Student: The target is a single-stranded DNA binding protein with an Ssb-like OB fold.

Target sequence: MKIAELKPGMRRVDVKGKIVDVESPREVQTKFGPGQVASATLQDESGSVKVTLWNENISKVAVNDTVEIQNGYVDSFRGELQLNVGRYGKLAKVE

Starting nanobody, numbered sequentially: EVQLVESGGGVVQPGGSLRLSCAASGFTDDERGMYWYRQAAGIERELIASITHLGDAYYVDSVKGRFTISRDNSENTMYLQMNSLRAEDTGLYYCARPGDPYEPDGDYYLYWGQGTLVTVSS

Structure prediction before any mutation:
């Protein structure tokens, strides 16, 4: 689906786009122990969205990569959408 | 200690109206969206409406123009006004909202109420 179609509360979304920005990772404490999180910006022809990347997913992307997220989910924080890969989603670099 | 409690379900004739409420308690963060899902018999729960903490609303096409989502952040309560109800609106209606923002699991990410039953019978 296109990025402009994403709405808060959507689950099992599939999105493809280009990474145009990746923020520096932050260390955070989770109930599973320490983890790393970073925010990236994913863009397609319809718009952009922030993507939350956890742990090993952070190193899977770089600016200008085309990536696909399968079975992701969308929430909002302070009125801004965030796309998440989640435990059941997949992030893959596409040529 | 975190709870979501739906209320307002019932039996109504086609064309009728119901107003659902979802009282949230135990959450210390109101900066997240809140969601209404519904589940008809034999079908997975489906998102039908969502609202951001700033009040921006989204609706699926099947309810757009008939349902209105709203929220009162000072009371941690979300509402769903359902007008022009149809038989296909029959189902169990769930309130949901995200929990801890650092939880990396989509299915564990949402807290759910127990649901309130809406029956539209002709």
């Amino acid at each position: 689906m296109k990025i402009a179609e994403l709405k808060p509360g959507m689950r099992r979304v599939d999105v493809k786009g280009k990474i145009v920005d990746v923020e520096s990772p932050r260390e955070v404490q989770t109930k599973f122990g320490p983890g790393q999180v970073a925010s990236a910006t994913l863009q397609d022809e319809s718009g952009s969205v922030k993507v939350t990347l956890w742990n090993e997913n952070i190193s899977k992307v770089a600016v200008n990569d085309t990536v696909e997220i399968q079975n992701g989910y969308v929430d909002s924080f302070r009125g801004e959408l965030q796309l998440n890969v989640g435990r059941y989603g997949k992030l893959a670099k596409v040529e | 200690e975190v709870q979501l409690v739906e209320s307002g379900g019932g039996v109504v004739q086609p064309g009728g109206s119901l107003r659902l409420s979802c009282a949230a308690s135990g959450f210390t963060d109101d900066e997240r969206g809140m969601y209404w899902y519904r589940q008809a018999a034999g079908i997975e729960r489906e998102l039908i409406a969502s609202i951001t903490h700033l009040g921006d609303a989204y609706y699926v096409d099947s309810v757009k123009g008939r349902f209105t989502i709203s929220r009162d952040n000072s009371e941690n309560t979300m509402y769903l006004q359902m007008n022009s109800l149809r038989a296909e609106d029959t189902g169990l209606y769930y309130c949901a909202r995200p929990g801890d923002p650092y939880e990396p699991d989509g299915d564990y990410y949402l807290y759910w109420g127990q649901g309130t039953l809406v029956t539209v019978s002709s």

Tutor: The structures and binding outcomes here are all predictions, with no experimental measurements behind them.

Student: In the binder's CDR3, L110 only grazes target R11. How does L110F fare against the starting sequence?

Tutor: It is predicted to fare about equally. The ring rests on target G9, R11 and Y73, and binder W112 reaches R11. Binder D105 loses its salt bridge to target R87, which may cancel the gain. The start remains the parent sequence.

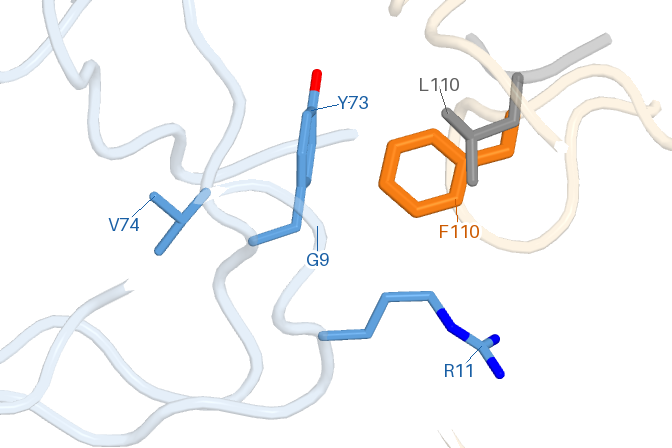
L110F near target G9, R11, Y73 and V74, with the old side chain gray, the new one orange and target residues blue. Each close-up shows one of several predicted models, with close polar atoms joined by dashes; a bond that most other predictions lack is treated as absent in the text.

Student: Binder T52 and H53 in CDR2 lie lightly against the target around G79, and P101 in CDR3 brushes target W54. Is binding enhanced by T52S/H53Y/P101Y?

Tutor: No, predicted binding is greatly diminished, and no reliable pose emerges. The added rings may crowd the interface, but no single mutation can be blamed.

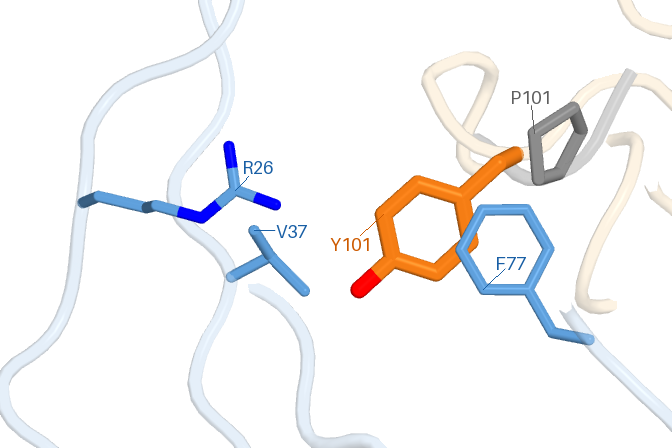
P101Y with target R26, V37 and F77.

Student: G33 in CDR1 makes a backbone hydrogen bond to target S76. Does G33L sacrifice binding strength?

Tutor: Yes, a great deal of predicted strength is lost, and the complex becomes uncertain. Glycine lets a backbone approach closely, and there is probably no room here for leucine.

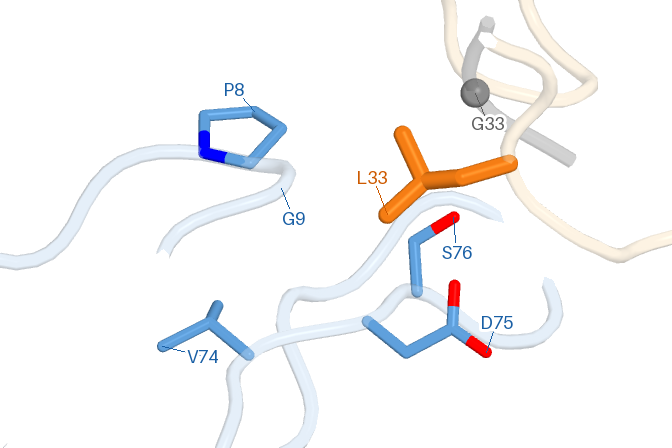
G33L with target P8, G9, V74, D75 and S76.

Student: R32 in CDR1 forms a salt bridge with target D75 and leans on F77. In CDR2, S50 touches target P8 and hydrogen-bonds to its backbone, while L54 meets target G79. Assess whether R32A/S50M/L54Y damages binding.

Tutor: It does; modelled binding suffers badly, with no dependable pose. Alanine cannot keep the salt bridge and methionine lacks serine's hydroxyl. Either could matter, as could the bulkier tyrosine.

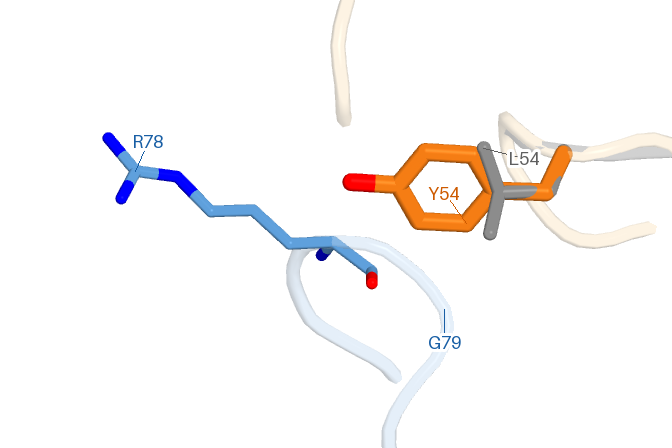
L54Y laid onto the parent sequence's pose, beside target R78 and G79.

Student: Would S50T alone, at that contact with target P8, be a step backward?

Tutor: Yes, computed binding worsens, and the binder's placement is uncertain. Threonine keeps the hydroxyl, so its extra methyl may fit awkwardly in this parent sequence.

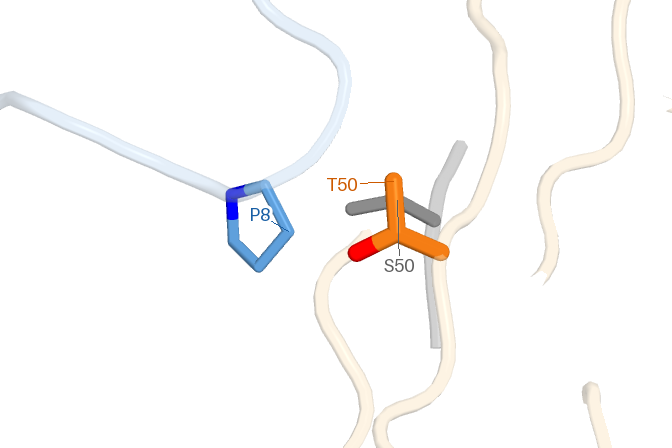
S50T beside target P8.

Student: P104 in CDR3 rests against target W54. Give a verdict on P104A: tighter, looser or the same?

Tutor: Tighter, in the prediction, and this mutant becomes the parent sequence. Alanine makes no lasting target contact, and binder D105 loses its salt bridge to target R87, so the contacts don't explain the gain. Removing proline's constraint may let the loop settle differently.

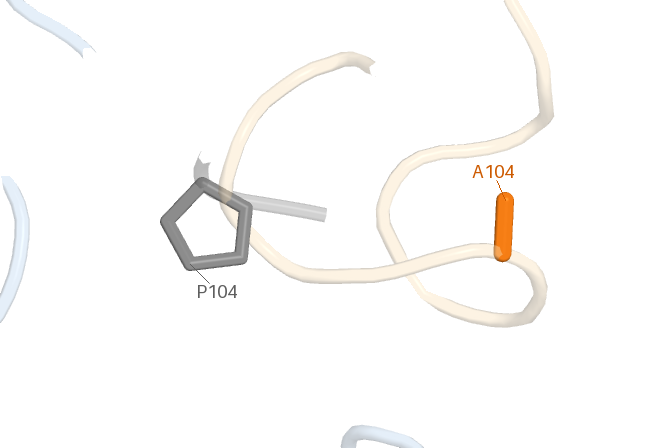
P104A, with the old binder laid onto the new pose and no target residue close enough to draw.

Student: Binder R32 pairs with target D75 and lies on F77. How does R32H compare with the parent sequence?

Tutor: Predicted binding is about equal, so arginine stays. Histidine keeps the F77 contact and hydrogen-bonds to D75. Binder Y35 gains hydrogen bonds to target D75 and S76, while binder G33 loses its bond to S76. The new bonds may make up for the salt bridge.

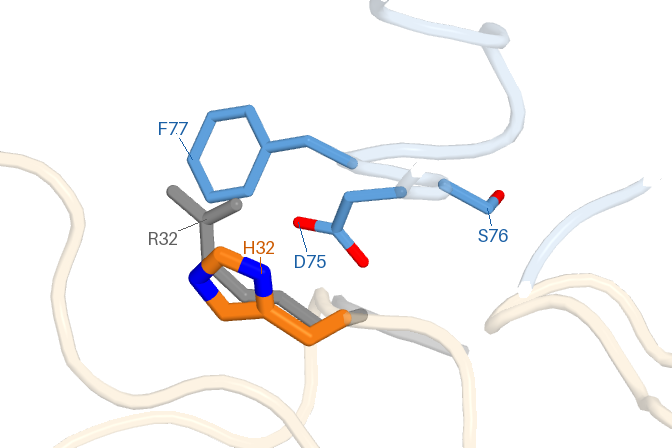
R32H with target D75, S76 and F77.

Student: Y109 in CDR3 has no consistent target contact in this parent sequence. Does Y109G enhance binding?

Tutor: Yes, modelled binding is enhanced, and the mutation is carried forward. Glycine only skims target Y73, but binder R45 and Y108 now engage target R11, and binder P98 meets target D75. Shedding the ring, or gaining flexibility, probably helps other residues approach.

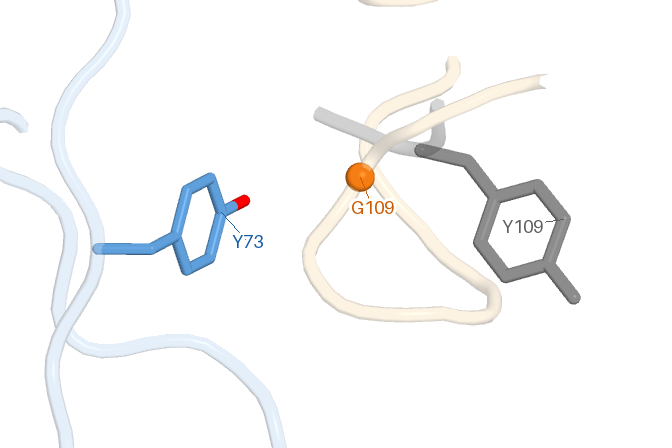
Y109G beside target Y73.

Student: Does G109I, replacing the glycine that skims target Y73, cost binding strength?

Tutor: Yes, predicted strength drops. Isoleucine finds no stable partner. Binder D107 gains a salt bridge to target R87, but those R45 and P98 contacts disappear, as does binder Y108's hydrogen bond to target R12. A branched side chain may disfavor the loop shape that glycine allows.

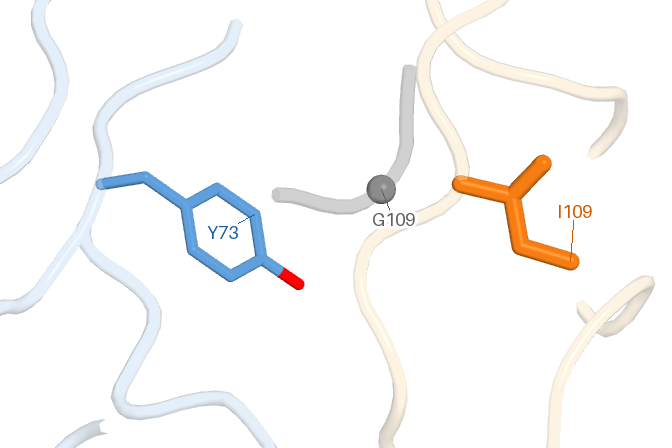
G109I beside target Y73.

Student: D56 in CDR2 has no regular target contact. In CDR3, P101 grazes target W54 and F77, and G106 grazes target R87 and Y88. Assess whether D56R/P101Y/G106D harms binding.

Tutor: It doesn't; computed binding is stable, and the parent sequence is unchanged. The tyrosine settles on target F77, while the other two new residues hardly engage. Gains and losses elsewhere seem to balance.

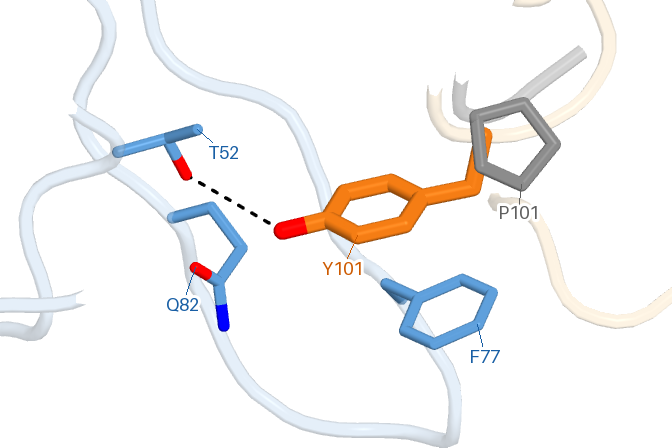
P101Y with target T52, F77 and Q82.

Student: Y58 in CDR2 lies against target K7 and M10. Would Y58K set the binder back?

Tutor: Yes, predicted binding worsens sharply, leaving no trustworthy pose. Lysine removes a broad aromatic surface and brings a positive charge near target K7, and both could hurt.

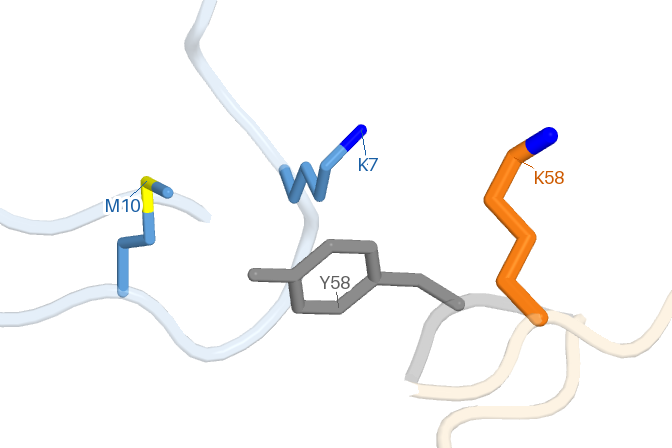
Y58K with target K7 and M10.

Student: Binder S50 still hydrogen-bonds to the backbone of target P8. Is S50Y tighter, looser or the same?

Tutor: Much looser, by prediction, with no well-defined complex. Tyrosine carries its hydroxyl at the far end of a large ring, which probably cannot fit where serine does.

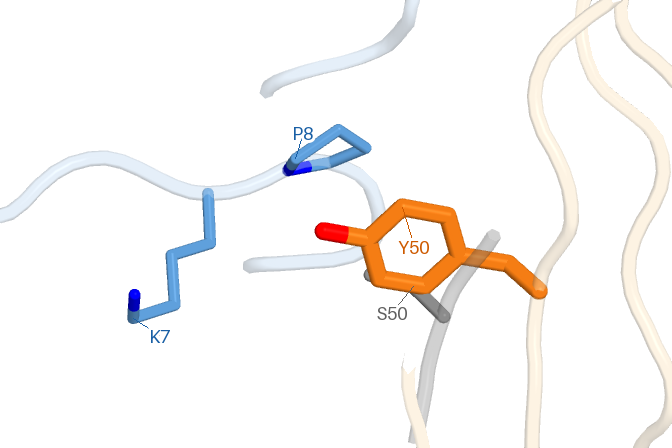
S50Y with target K7 and P8.

Student: D107 in CDR3 makes only glancing contact with target R11. How does D107Q fare?

Tutor: It is predicted to fare worse. The glutamine lies on target W54 and makes a backbone hydrogen bond with R87, but binder Y108 leaves target R11 and R12 for F32. The loop appears to rearrange, and the new contacts may not repay the lost ones.

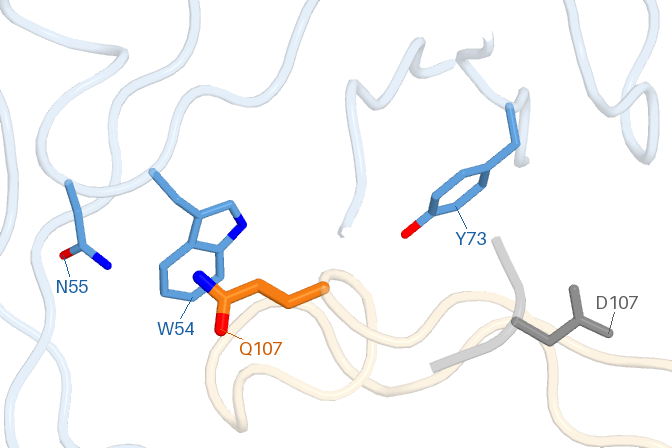
D107Q near target W54, N55 and Y73, with the old binder laid onto the new pose.

Student: Back at the serine against target P8, is binding enhanced by S50W?

Tutor: No, expected binding falls steeply, and no convincing pose remains. Tryptophan is larger still than tyrosine, which again suggests a cramped site.

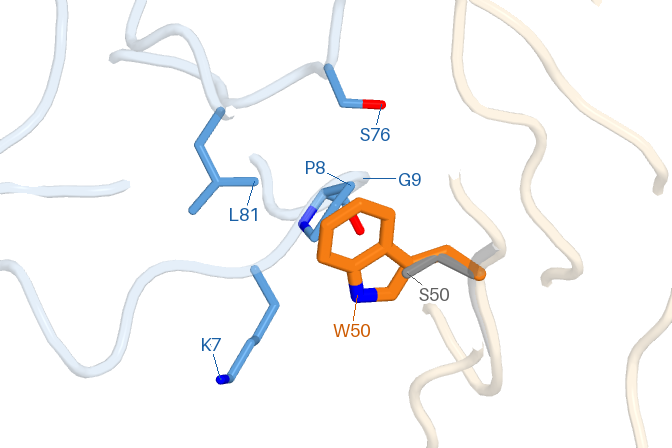
S50W laid onto the parent sequence's pose, among target K7, P8, G9, S76 and L81.

Student: Y108 in CDR3 touches target R11, R12, Y73 and Y88 and hydrogen-bonds to R12. Binder S50 sits on target P8, and binder P101 brushes target W54 and F77. Does S50R/P101I/Y108L sacrifice strength?

Tutor: Yes, heavily in the prediction, and the binder has no reliable placement. Arginine at 50 is a plausible cause, given the other large residues tried there, but this mutant cannot separate the three mutations.

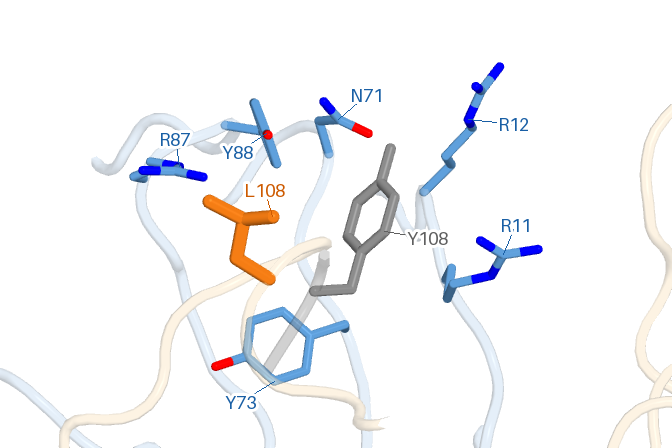
Y108L laid onto the parent sequence's pose, near target R11, R12, Y73 and Y88.

Student: Binder Y58 covers target K7 and M10. Assess whether Y58A damages binding.

Tutor: It does; predicted binding suffers severely, and the pose is uncertain. Alanine adds no charge, so loss of the tyrosine's packing is the simplest explanation for both this mutant and Y58K.

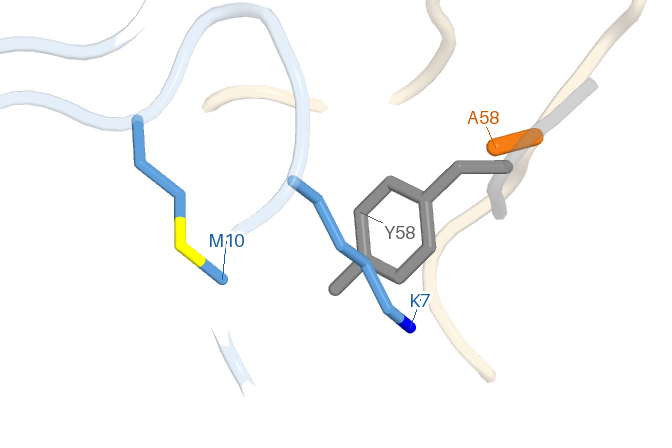
Y58A with target K7 and M10.

Student: Would Y108P, replacing the binder tyrosine that contacts target R11, R12, Y73 and Y88, be a step backward?

Tutor: No, it is a predicted step forward, and it joins the parent sequence. The new proline and binder P101 both rest on target W54. Binder Y35 also gains contact with target D75, and binder Y37 with target R11. Proline may hold CDR3 in a shape that suits the tryptophan's flat face.

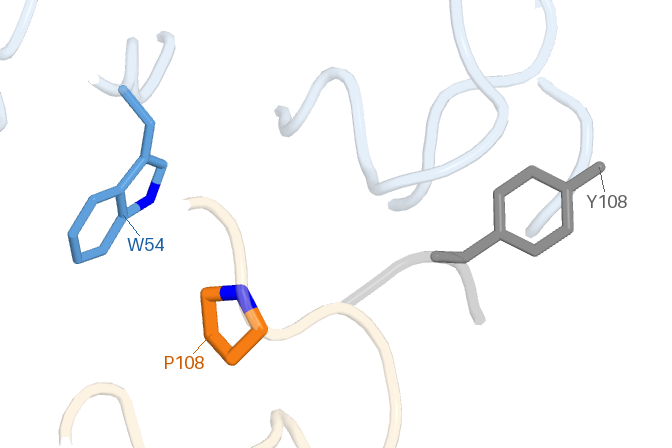
Y108P beside target W54, with the old binder laid onto the new pose.

Student: E31 in CDR1 touches target F77 and holds R78 through a salt bridge and a backbone hydrogen bond. Binder R32 pairs with target D75, and the backbone of binder G109 now bonds to target Y73. What is the verdict on E31D/R32H/G109Y?

Tutor: Far looser, as modelled. Aspartate preserves the glutamate's contacts, but histidine keeps only target F77, and tyrosine loses the bond to Y73. Binder G33 also loses its bond to target S76. R32H was tolerated in an earlier parent sequence, so G109Y is a suspect, though it is not isolated here.

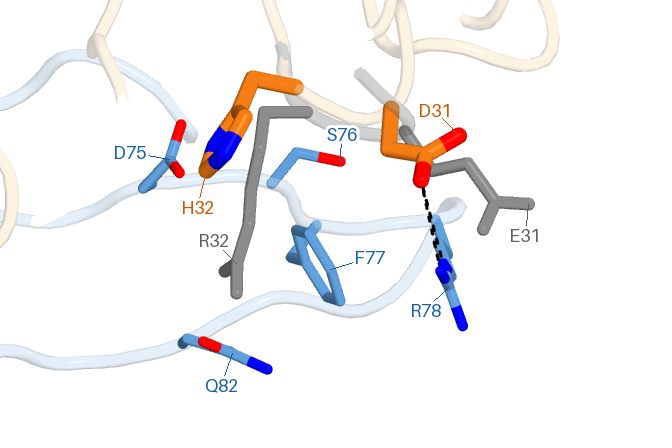
E31D and R32H with target D75, S76, F77, R78 and Q82.

Student: Binder S50 bonds to target P8. In CDR3, P98 touches target D75, and L110 now lies on target R11 and Y73. How does S50T/P98S/L110F fare?

Tutor: It is predicted to fare better, and all three are kept. Threonine touches P8 without the hydrogen bond, S98 and binder Y35 hydrogen-bond to D75, and phenylalanine spans target G9, R11 and Y73. A hydroxyl plausibly suits the D75 carboxylate better than proline does, but no one mutation can take the credit. Earlier, S50T alone lowered predicted binding and L110F alone was neutral, so the surrounding sequence may matter.

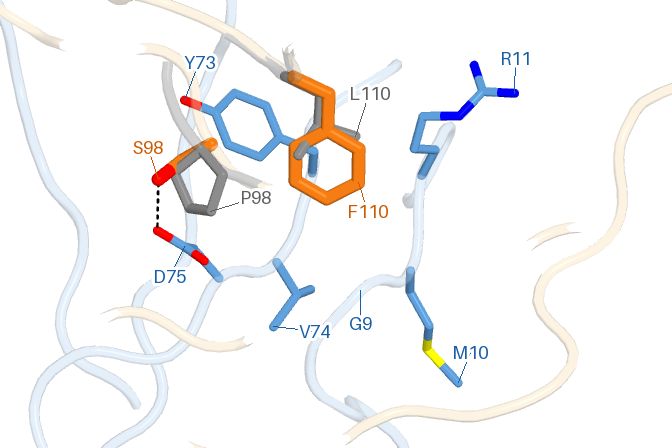
L110F and P98S with target G9, R11, Y73 and D75.

Student: Which design ranks highest overall?

Tutor: That mutant, which carries S50T/P98S/P104A/Y108P/Y109G/L110F and is predicted to bind far better than the start, with a confidently modelled interface.

Its sequence: EVQLVESGGGVVQPGGSLRLSCAASGFTDDERGMYWYRQAAGIERELIATITHLGDAYYVDSVKGRFTISRDNSENTMYLQMNSLRAEDTGLYYCARSGDPYEADGDPGFYWGQGTLVTVSS

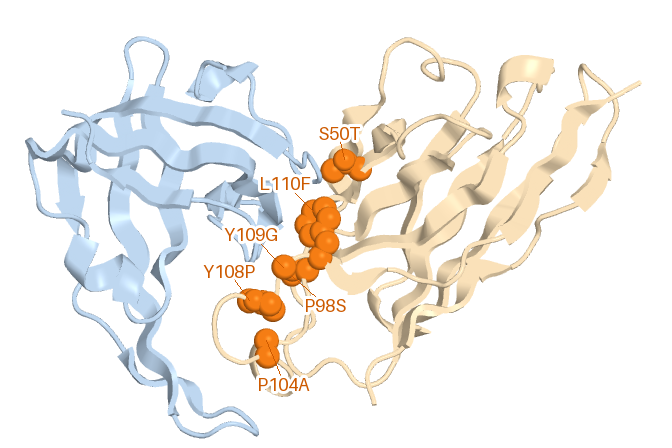
The final complex, with the target pale blue, the binder pale orange and side chains that differ from the start as orange spheres.

Student: What does this target want from a binder?

Tutor: The predictions favor charged and polar partners along target D75 to R78. Binder E31 pairs with R78, while binder R32, Y35 and S98 surround D75, and a glycine at 33 bonds backbone to backbone with target S76.

Along target K7 to R12, they favor close packing, with binder Y58 on K7 and a small serine or threonine at 50 against P8. Binder Y37, F110 and W112 gather on target R11, and the framework's E44 offers a negative charge to target R12.

In CDR3, loop shape seems to matter more than side chain size. The favored residues are alanine at 104, proline at 108 against target W54, and glycine at 109 with its backbone bonded to target Y73. The predictions argue against bulk at binder positions 33, 50 and 109, and against giving up the tyrosine at 58.